# Side-chain swaps in a minibinder against an ABM domain-containing protein

The target was an ABM domain-containing protein.

Target sequence: MIVTVFRSRLNPGAQEEYGPMAKHMSELVQSIAGYISHKGFVAEDGERVTIVEFESEEALREWRIHPDHAKAKRRGIESFFSDYKFQICNVIRERNWTARSRDPASV

Starting binder sequence: MSLAEKVLDQLTDKELDILLDIIQLDIEEIDFAAMVKKGYDDKNSEYYVIYLLYRQIAKLAGIDKSKGIDAFKIYQDVIAELKRRRRR

Folding the sequences together gives this model.
Amino acid sequence: MIVTVFRSRLNPGAQEEYGPMAKHMSELVQSIAGYISHKGFVAEDGERVTIVEFESEEALREWRIHPDHAKAKRRGIESFFSDYKFQICNVIRERNWTARSRDPASV
Amino acid sequence: MSLAEKVLDQLTDKELDILLDIIQLDIEEIDFAAMVKKGYDDKNSEYYVIYLLYRQIAKLAGIDKSKGIDAFKIYQDVIAELKRRRRR
Repeated sequence: MIVTVFRSRLNPGAQEEYGPMAKHMSELVQSIAGYISHKGFVAEDGERVTIVEFESEEALREWRIHPDHAKAKRRGIESFFSDYKFQICNVIRERNWTARSRDPASV
Repeated sequence: MSLAEKVLDQLTDKELDILLDIIQLDIEEIDFAAMVKKGYDDKNSEYYVIYLLYRQIAKLAGIDKSKGIDAFKIYQDVIAELKRRRRR
């Protein structure tokens, strides 16, 4: 399982154009065979983090070479981002835990 | 003037725009070859314009596209020249 971590900061005034592009890319990535999930975060200081999960490097490659993704990345580098950091990680170990929800009938 | 410089100077604005998109991905030759193949296999795909760009570069360079790997050498040289020009 592959996890990508994209950290970025926006140029002043870029938020209005960046938002729709980021939303479009989040929808497009879901069409990639081997896509698992995506989630975006904004830190208190304004730094953005997008995490995307893929089943394999092959699935990630299909996303990386996608022409619409290529266009969005160029647009981001040329217009939206003041800086970014991109990491491709292999998951060594994963553990999922969910707190039990309260059943109203058992309260 | 190098062959790569001559080829790059003859690209249309649309062809250059596609090339600029691709170089931002910092992809390897095998990845570019996969994009070209996808465009060759399906003319209705978003990859078709990448296949056409590859053919145009080979045509402008005087390379027979049937020779495979040698055609990618001039493509790499064109990308290197484009990157150099963007640095000023």

All structures and outcomes described here were predicted computationally, and none has been tested experimentally.

## D21E+L25F+I50Q

The first mutant, D21E+L25F+I50Q, was predicted to bind worse than the starting design, which served as the reference. Binder Asp21, in helix 2, had formed salt bridges with target Lys71 and Arg74. Loop residue Leu25 had rested against target Ile65, Ala70 and Lys73, and Ile50, in helix 4, against target Pro67. The mutant could not be placed reliably, and no single swap could be blamed.

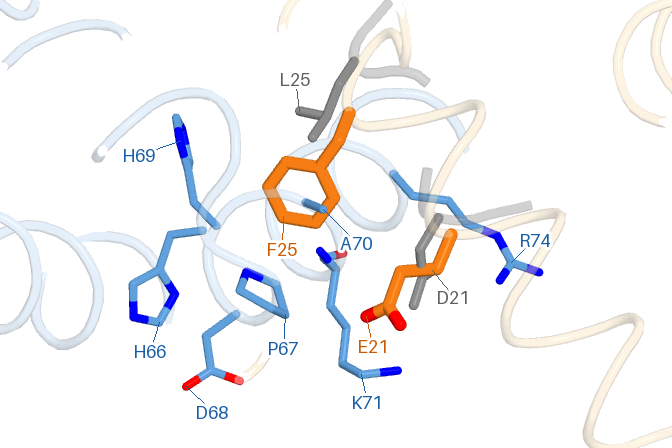
L25F and D21E overlaid on the reference pose near target Pro67, Ala70, Lys71 and Arg74, with old side chains gray, new ones orange and target residues blue. Each close-up shows one of several predicted models, with close polar atoms joined by dashes; the text counts only contacts that most of the models share.

## Y47I

Y47I reduced predicted binding. In binder helix 4, Tyr47 had lain against target Ile65 and Pro67. No dependable pose emerged for the mutant, but isoleucine is also hydrophobic, so the reach or hydroxyl group of tyrosine probably mattered.

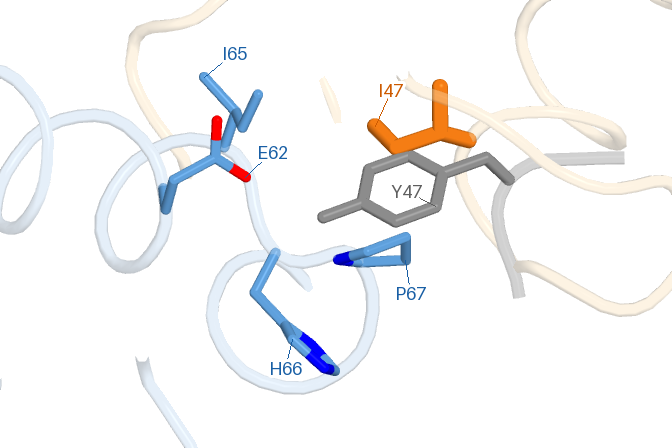
Y47I overlaid on the reference pose beside target Glu62, Ile65, His66 and Pro67.

## D17T+D21H+D31V

With D17T+D21H+D31V, predicted binding fell. Binder Asp17 and Asp21 had both paired with target Lys71 and Arg74, while Asp31, in helix 3, had paired with target Arg61 and Arg64. Removing three carboxylates opposite these basic residues plausibly cost electrostatic attraction, although the mutant's placement was uncertain.

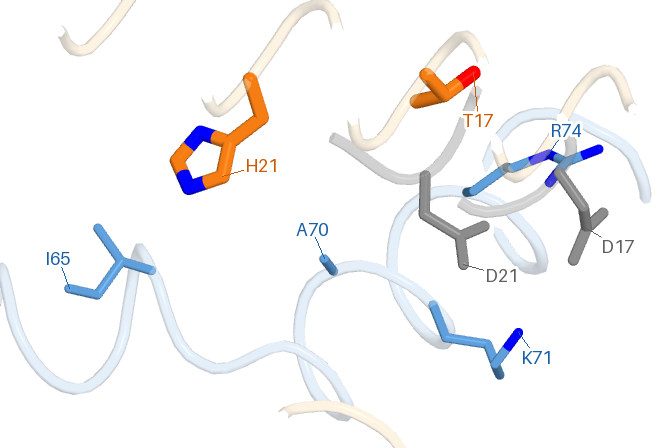
D21H and D17T superimposed on the reference pose, with target Ile65, Ala70, Lys71 and Arg74.

## R86Y

The R86Y mutant was predicted to bind worse. Arg86, in binder helix 5, had made a salt bridge with target Glu78. Without a trustworthy pose, it was unclear whether losing that pair mattered or the bulky ring was poorly accommodated.

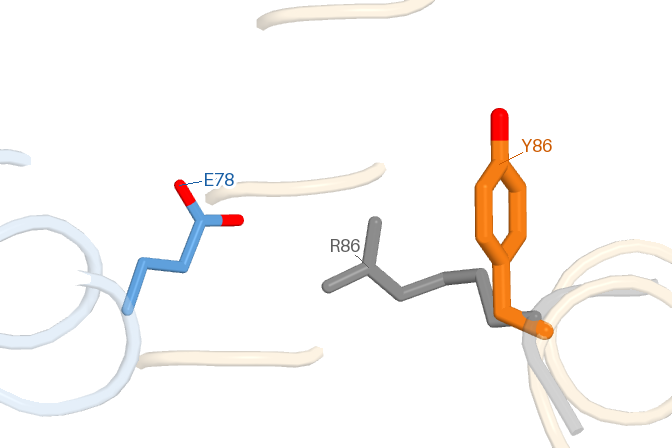
R86Y overlaid on the reference pose next to target Glu78.

## D21S

D21S lowered predicted binding. Besides its salt bridges to target Lys71 and Arg74, binder Asp21 had sat against target Ala70. Serine may be too short to make useful polar contacts with the basic pair, though its own position could not be established.

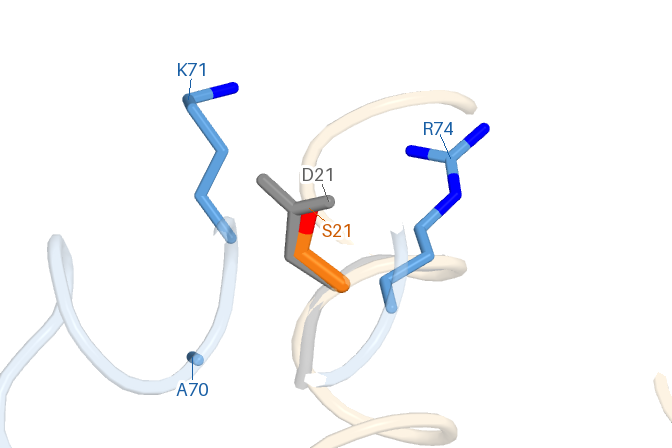
D21S superimposed on the reference pose near target Ala70, Lys71 and Arg74.

## D21E+A34P+Y47G

For D21E+A34P+Y47G, predicted binding was reduced. The swaps lengthened the acid facing target Lys71 and Arg74, replaced an alanine that had grazed target Ile65, and removed the ring covering target Ile65 and Pro67. Proline and glycine could also have destabilized binder helices 3 and 4. No reliable complex was available to distinguish these possibilities.

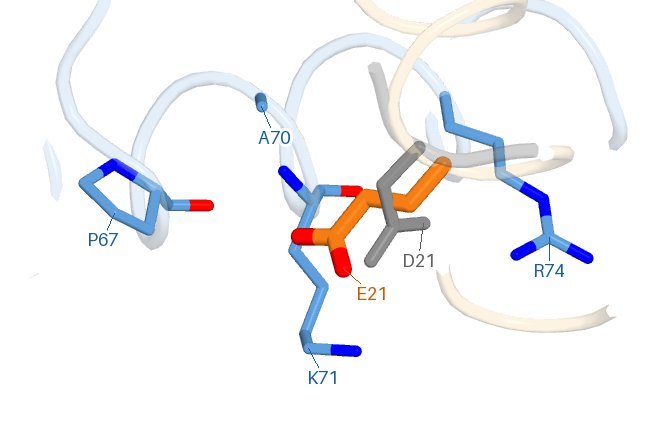
D21E overlaid on the reference pose among target Pro67, Ala70, Lys71 and Arg74.

## D31Q

On its own, D31Q weakened predicted binding. Binder Asp31 had bridged target Arg61 and Arg64 while touching Ile65. The new contacts were uncertain, but glutamine is longer and neutral, suggesting that this arginine pair favored a short acid.

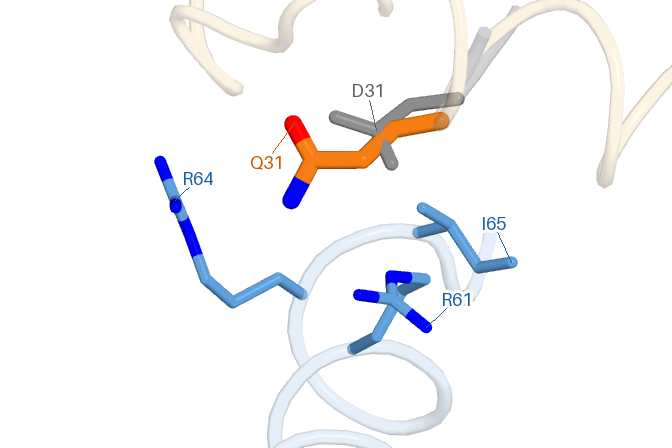
D31Q with target Arg61, Arg64 and Ile65.

## Q24E+I27T+E46D

The Q24E+I27T+E46D mutant was predicted to bind worse, leaving the starting design as the reference. In the binder's loop, Gln24 had leaned on target Arg74 and Ile27 had brushed target Arg64. Glu46, in binder helix 4, had hydrogen-bonded to target His66 and touched Pro67. The mutant lacked a credible pose, and the old contacts did not identify the cause.

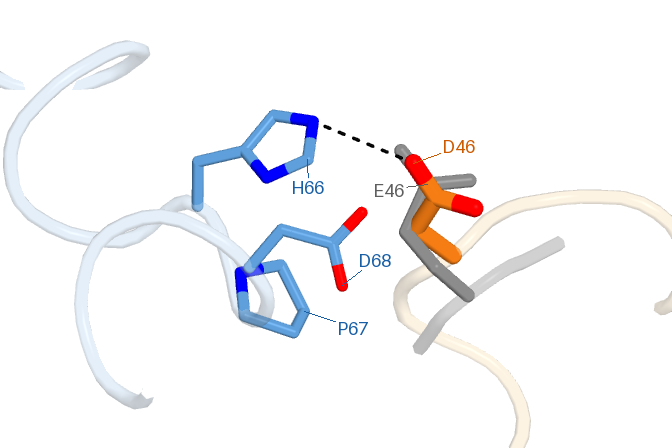
E46D beside target His66, Pro67 and Asp68.

## I22F

I22F improved predicted binding and was carried forward as the reference. Ile22, in binder helix 2, had made no lasting contact, whereas Phe22 reached target Pro67 and Ala70. The larger ring probably helped by covering these small nonpolar side chains. Elsewhere, binder Gln24 gained contact with target Ile77, and binder Ile30 with target Arg61. Against this, binder Asp17 lost its bridge to target Lys71, and binder Glu46 left target His66 and came near the like-charged Asp68.

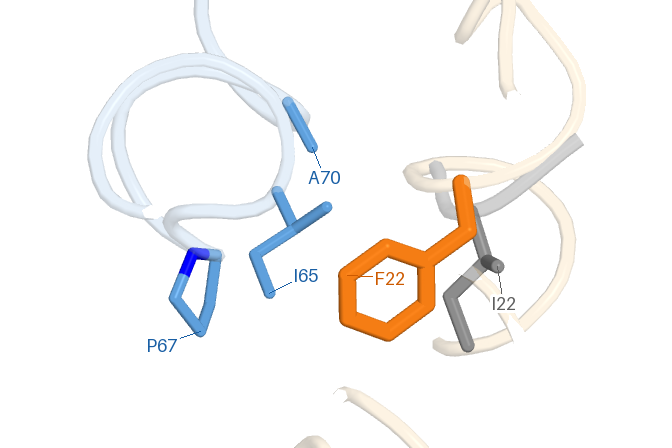
I22F with target Ile65, Pro67 and Ala70.

## F22Q

F22Q greatly reduced predicted binding relative to the new reference. A flexible polar amide replaced the binder ring that had covered target Pro67 and Ala70, and the complex was no longer well defined. This supported the inference that the patch favored a large hydrophobic partner.

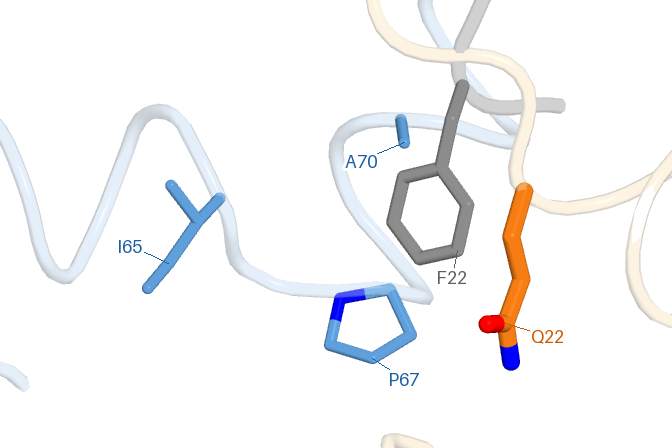
F22Q near target Ile65, Pro67 and Ala70.

## D26E+D31N+K38S

The combination D26E+D31N+K38S was predicted to bind far worse. Binder loop residue Asp26 had only skimmed target Arg64. In helix 3, however, Asp31 had paired with target Arg61 and Arg64, and Lys38 with target Glu62. Neutralizing both was a likely cause, although the swaps were not separated and no reliable pose resulted.

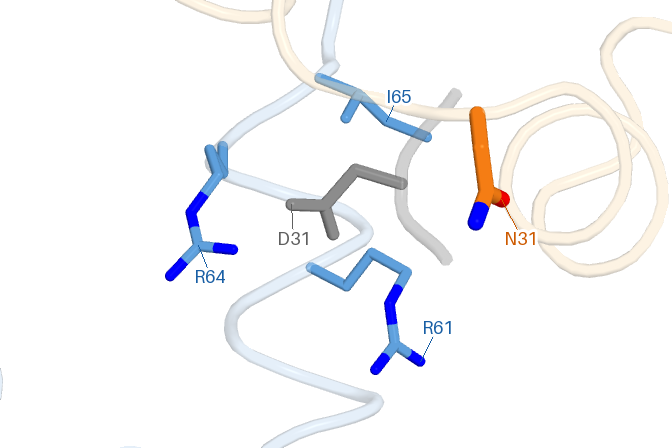
D31N superimposed on the reference pose beside target Arg61, Arg64 and Ile65.

## D17Q+Q24A+M35L

With D17Q+Q24A+M35L, predicted binding dropped sharply. The binder gave up the charge with which Asp17 had engaged target Arg74 and most of the Gln24 side chain that had met target Ile77. Met35, which had rested on target Ile65 from helix 3, became a branched leucine. Any of these could have contributed, as the new arrangement remained unresolved.

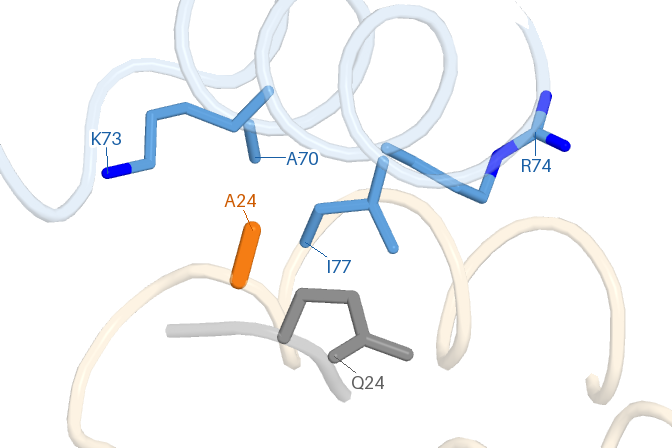
Q24A with target Ala70, Lys73, Arg74 and Ile77.

## D17E+D21N+Q24Y

D17E+D21N+Q24Y greatly improved predicted binding, and all three swaps joined Phe22 in the reference. Where binder Gln24 had touched only target Ile77, Tyr24 lay across Arg74, Ile77 and Glu78 and hydrogen-bonded to Glu78. Binder Asn21 gave up the aspartate's salt bridges but stayed against target Lys71 and hydrogen-bonded to Arg74. Binder Glu17 made only glancing contact with that arginine, while binder Glu46 gained a bridge to target Lys71.

Tyrosine, combining a broad ring with a polar tip, was a plausible source of the gain, but no mutant isolated it. In this combination, salt bridges from binder positions 17 and 21 were dispensable.

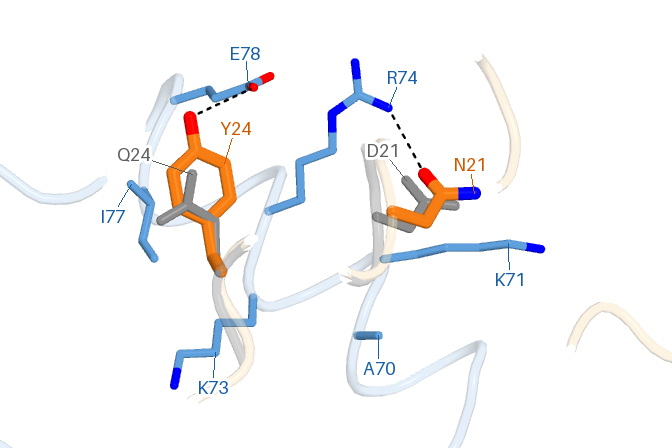
Q24Y and D21N among target Ala70, Lys71, Lys73, Arg74, Ile77 and Glu78.

## E28D+E46D+R86D

The E28D+E46D+R86D mutant was predicted to bind better and became the reference. Binder loop position 28 had no persistent contact before or after. Asp46 stayed against target Pro67 but lacked the bridge to Lys71, and Asp86 put a like charge beside target Glu78 where there had been a salt bridge. Although binder Asp31 gained contact with target Ile65, the contacts did not readily explain the improvement.

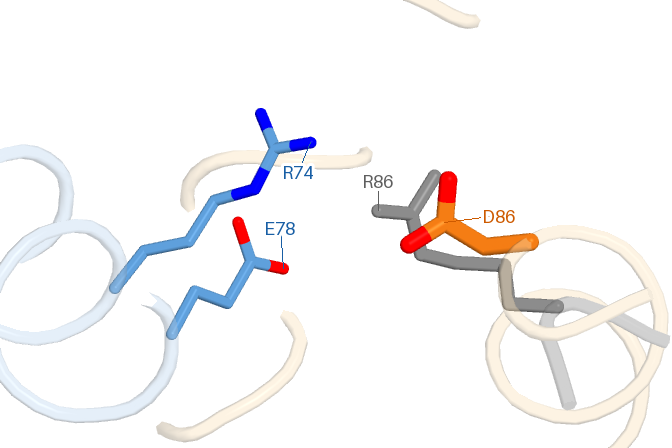
R86D near target Arg74 and Glu78.

## I30K+D31E+D46E

For I30K+D31E+D46E, predicted binding was much reduced. Binder Lys30, in helix 3, still touched target Arg61 but brought a positive charge to it, and Glu31 bridged only target Arg64 instead of both arginines. Binder Glu46 approached the acidic target Asp68. Binder Phe22 also lost contact with target Pro67, and Tyr47 lost a hydrogen bond to the backbone of target Ile65. Poorer charge matching and these losses apparently outweighed the gains, which included a bridge from binder Glu17 to target Arg74.

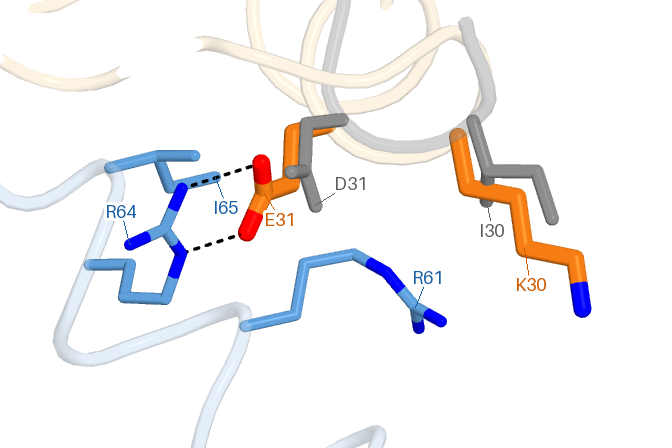
D31E and I30K with target Arg61, Arg64 and Ile65.

## L25N+D46S+D86N

L25N+D46S+D86N reduced predicted binding. Binder Asn25 kept leucine's contact with target Ala70 and added hydrogen bonds to target Lys73 and the Arg64 backbone. Ser46 hydrogen-bonded to target Asp68, and Asn86 removed the like charge near target Glu78. However, binder Phe22 lost both target Pro67 and Ala70, and Tyr24 lost its backbone hydrogen bond to target Lys73. The new polar contacts, which must compete with water, may not have repaid the lost hydrophobic packing.

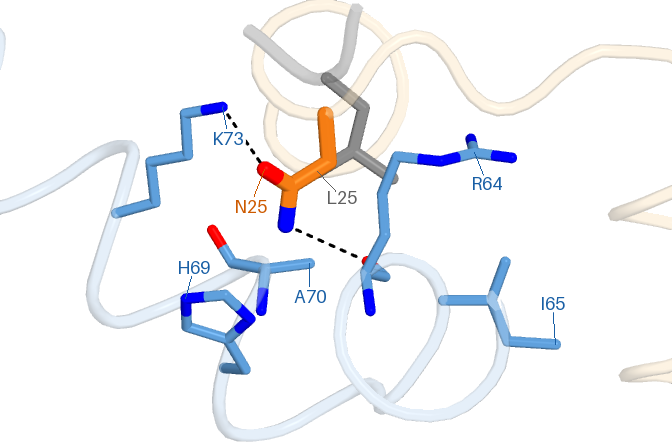
L25N among target Arg64, Ile65, His69, Ala70 and Lys73.

## N21E+M35I+K38E

The N21E+M35I+K38E mutant was predicted to bind far worse. Binder Asn21 had hydrogen-bonded to target Arg74, Met35 had touched target Ile65, and Lys38 had paired with target Glu62. Reversing the charge opposite Glu62 could have turned attraction into repulsion, but the pose was undetermined and the other swaps may have shared responsibility.

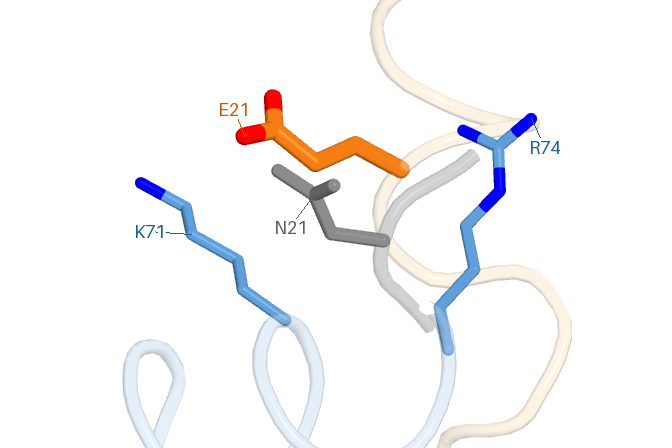
N21E overlaid on the reference pose beside target Lys71 and Arg74.

## D46I

D46I strongly reduced predicted binding, and the reference was retained. Binder Ile46 touched target Pro67, as aspartate had. The losses lay elsewhere: binder Asn21 no longer hydrogen-bonded to target Arg74, nor binder Tyr24 to target Lys73 and Glu78. A branched hydrophobic residue here may have shifted how the binder sat on the target.

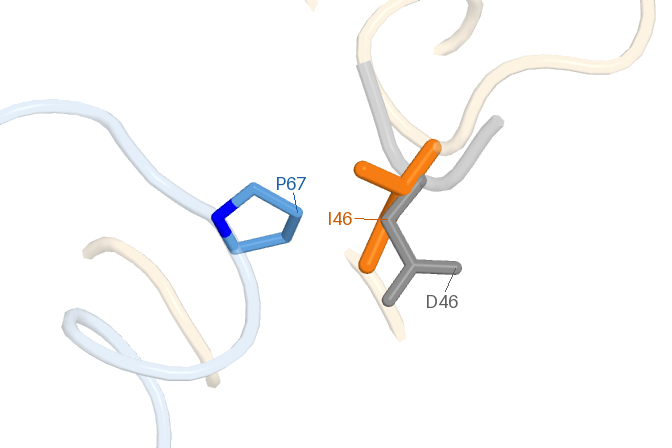
D46I next to target Pro67.

## The design carrying D17E+D21N+I22F+Q24Y+E28D+E46D+R86D

The best design overall combined these seven swaps. It was predicted to bind far better than the starting design, and its interface was modelled with confidence.

Final binder sequence: MSLAEKVLDQLTDKELEILLNFIYLDIDEIDFAAMVKKGYDDKNSDYYVIYLLYRQIAKLAGIDKSKGIDAFKIYQDVIAELKRRDRR

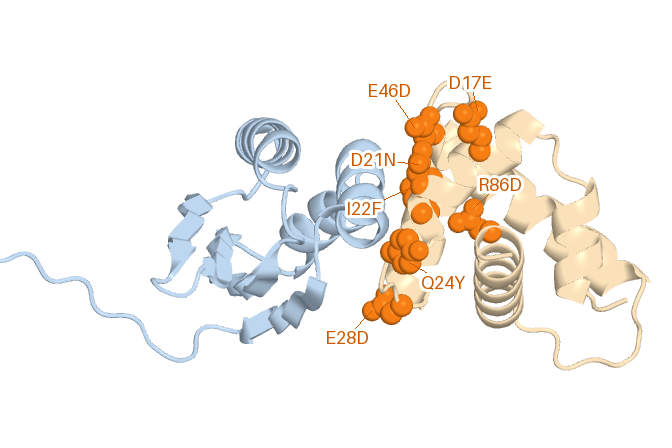
The whole final complex, with the target pale blue, the binder pale orange and side chains differing from the start shown as orange spheres.

## What the predictions favor against this target

The predictions favored aromatic cover for the target's nonpolar patch, with binder Phe22 on Pro67 and Ala70, and binder Tyr47 on Ile65 and Pro67. Single swaps supported both choices. Binder Leu25 and Met35 added to this packing but were changed only alongside other positions. Toward target Lys71, Arg74, Ile77 and Glu78, the preferred arrangement was a tyrosine at binder position 24 with a hydrogen-bonding asparagine at 21, introduced together with Glu17.

At target Arg61, Glu62 and Arg64, the predictions favored matched charges: a short acid at binder position 31 and, less directly supported, a lysine at 38 and a nonpolar residue at 30. Aspartate was preferred at binder position 46, while the contributions of Asp28 and Asp86 remained unexplained.

The swaps to avoid, on these predictions, were those that removed the binder's rings at 22 or 47, neutralized or lengthened Asp31, shortened position 21 to serine, or put isoleucine at 46 or tyrosine at 86. Combinations placing like charges opposite target Arg61 or Glu62 also fared poorly, as did one that gained hydrogen bonds while losing the packing of binder Phe22.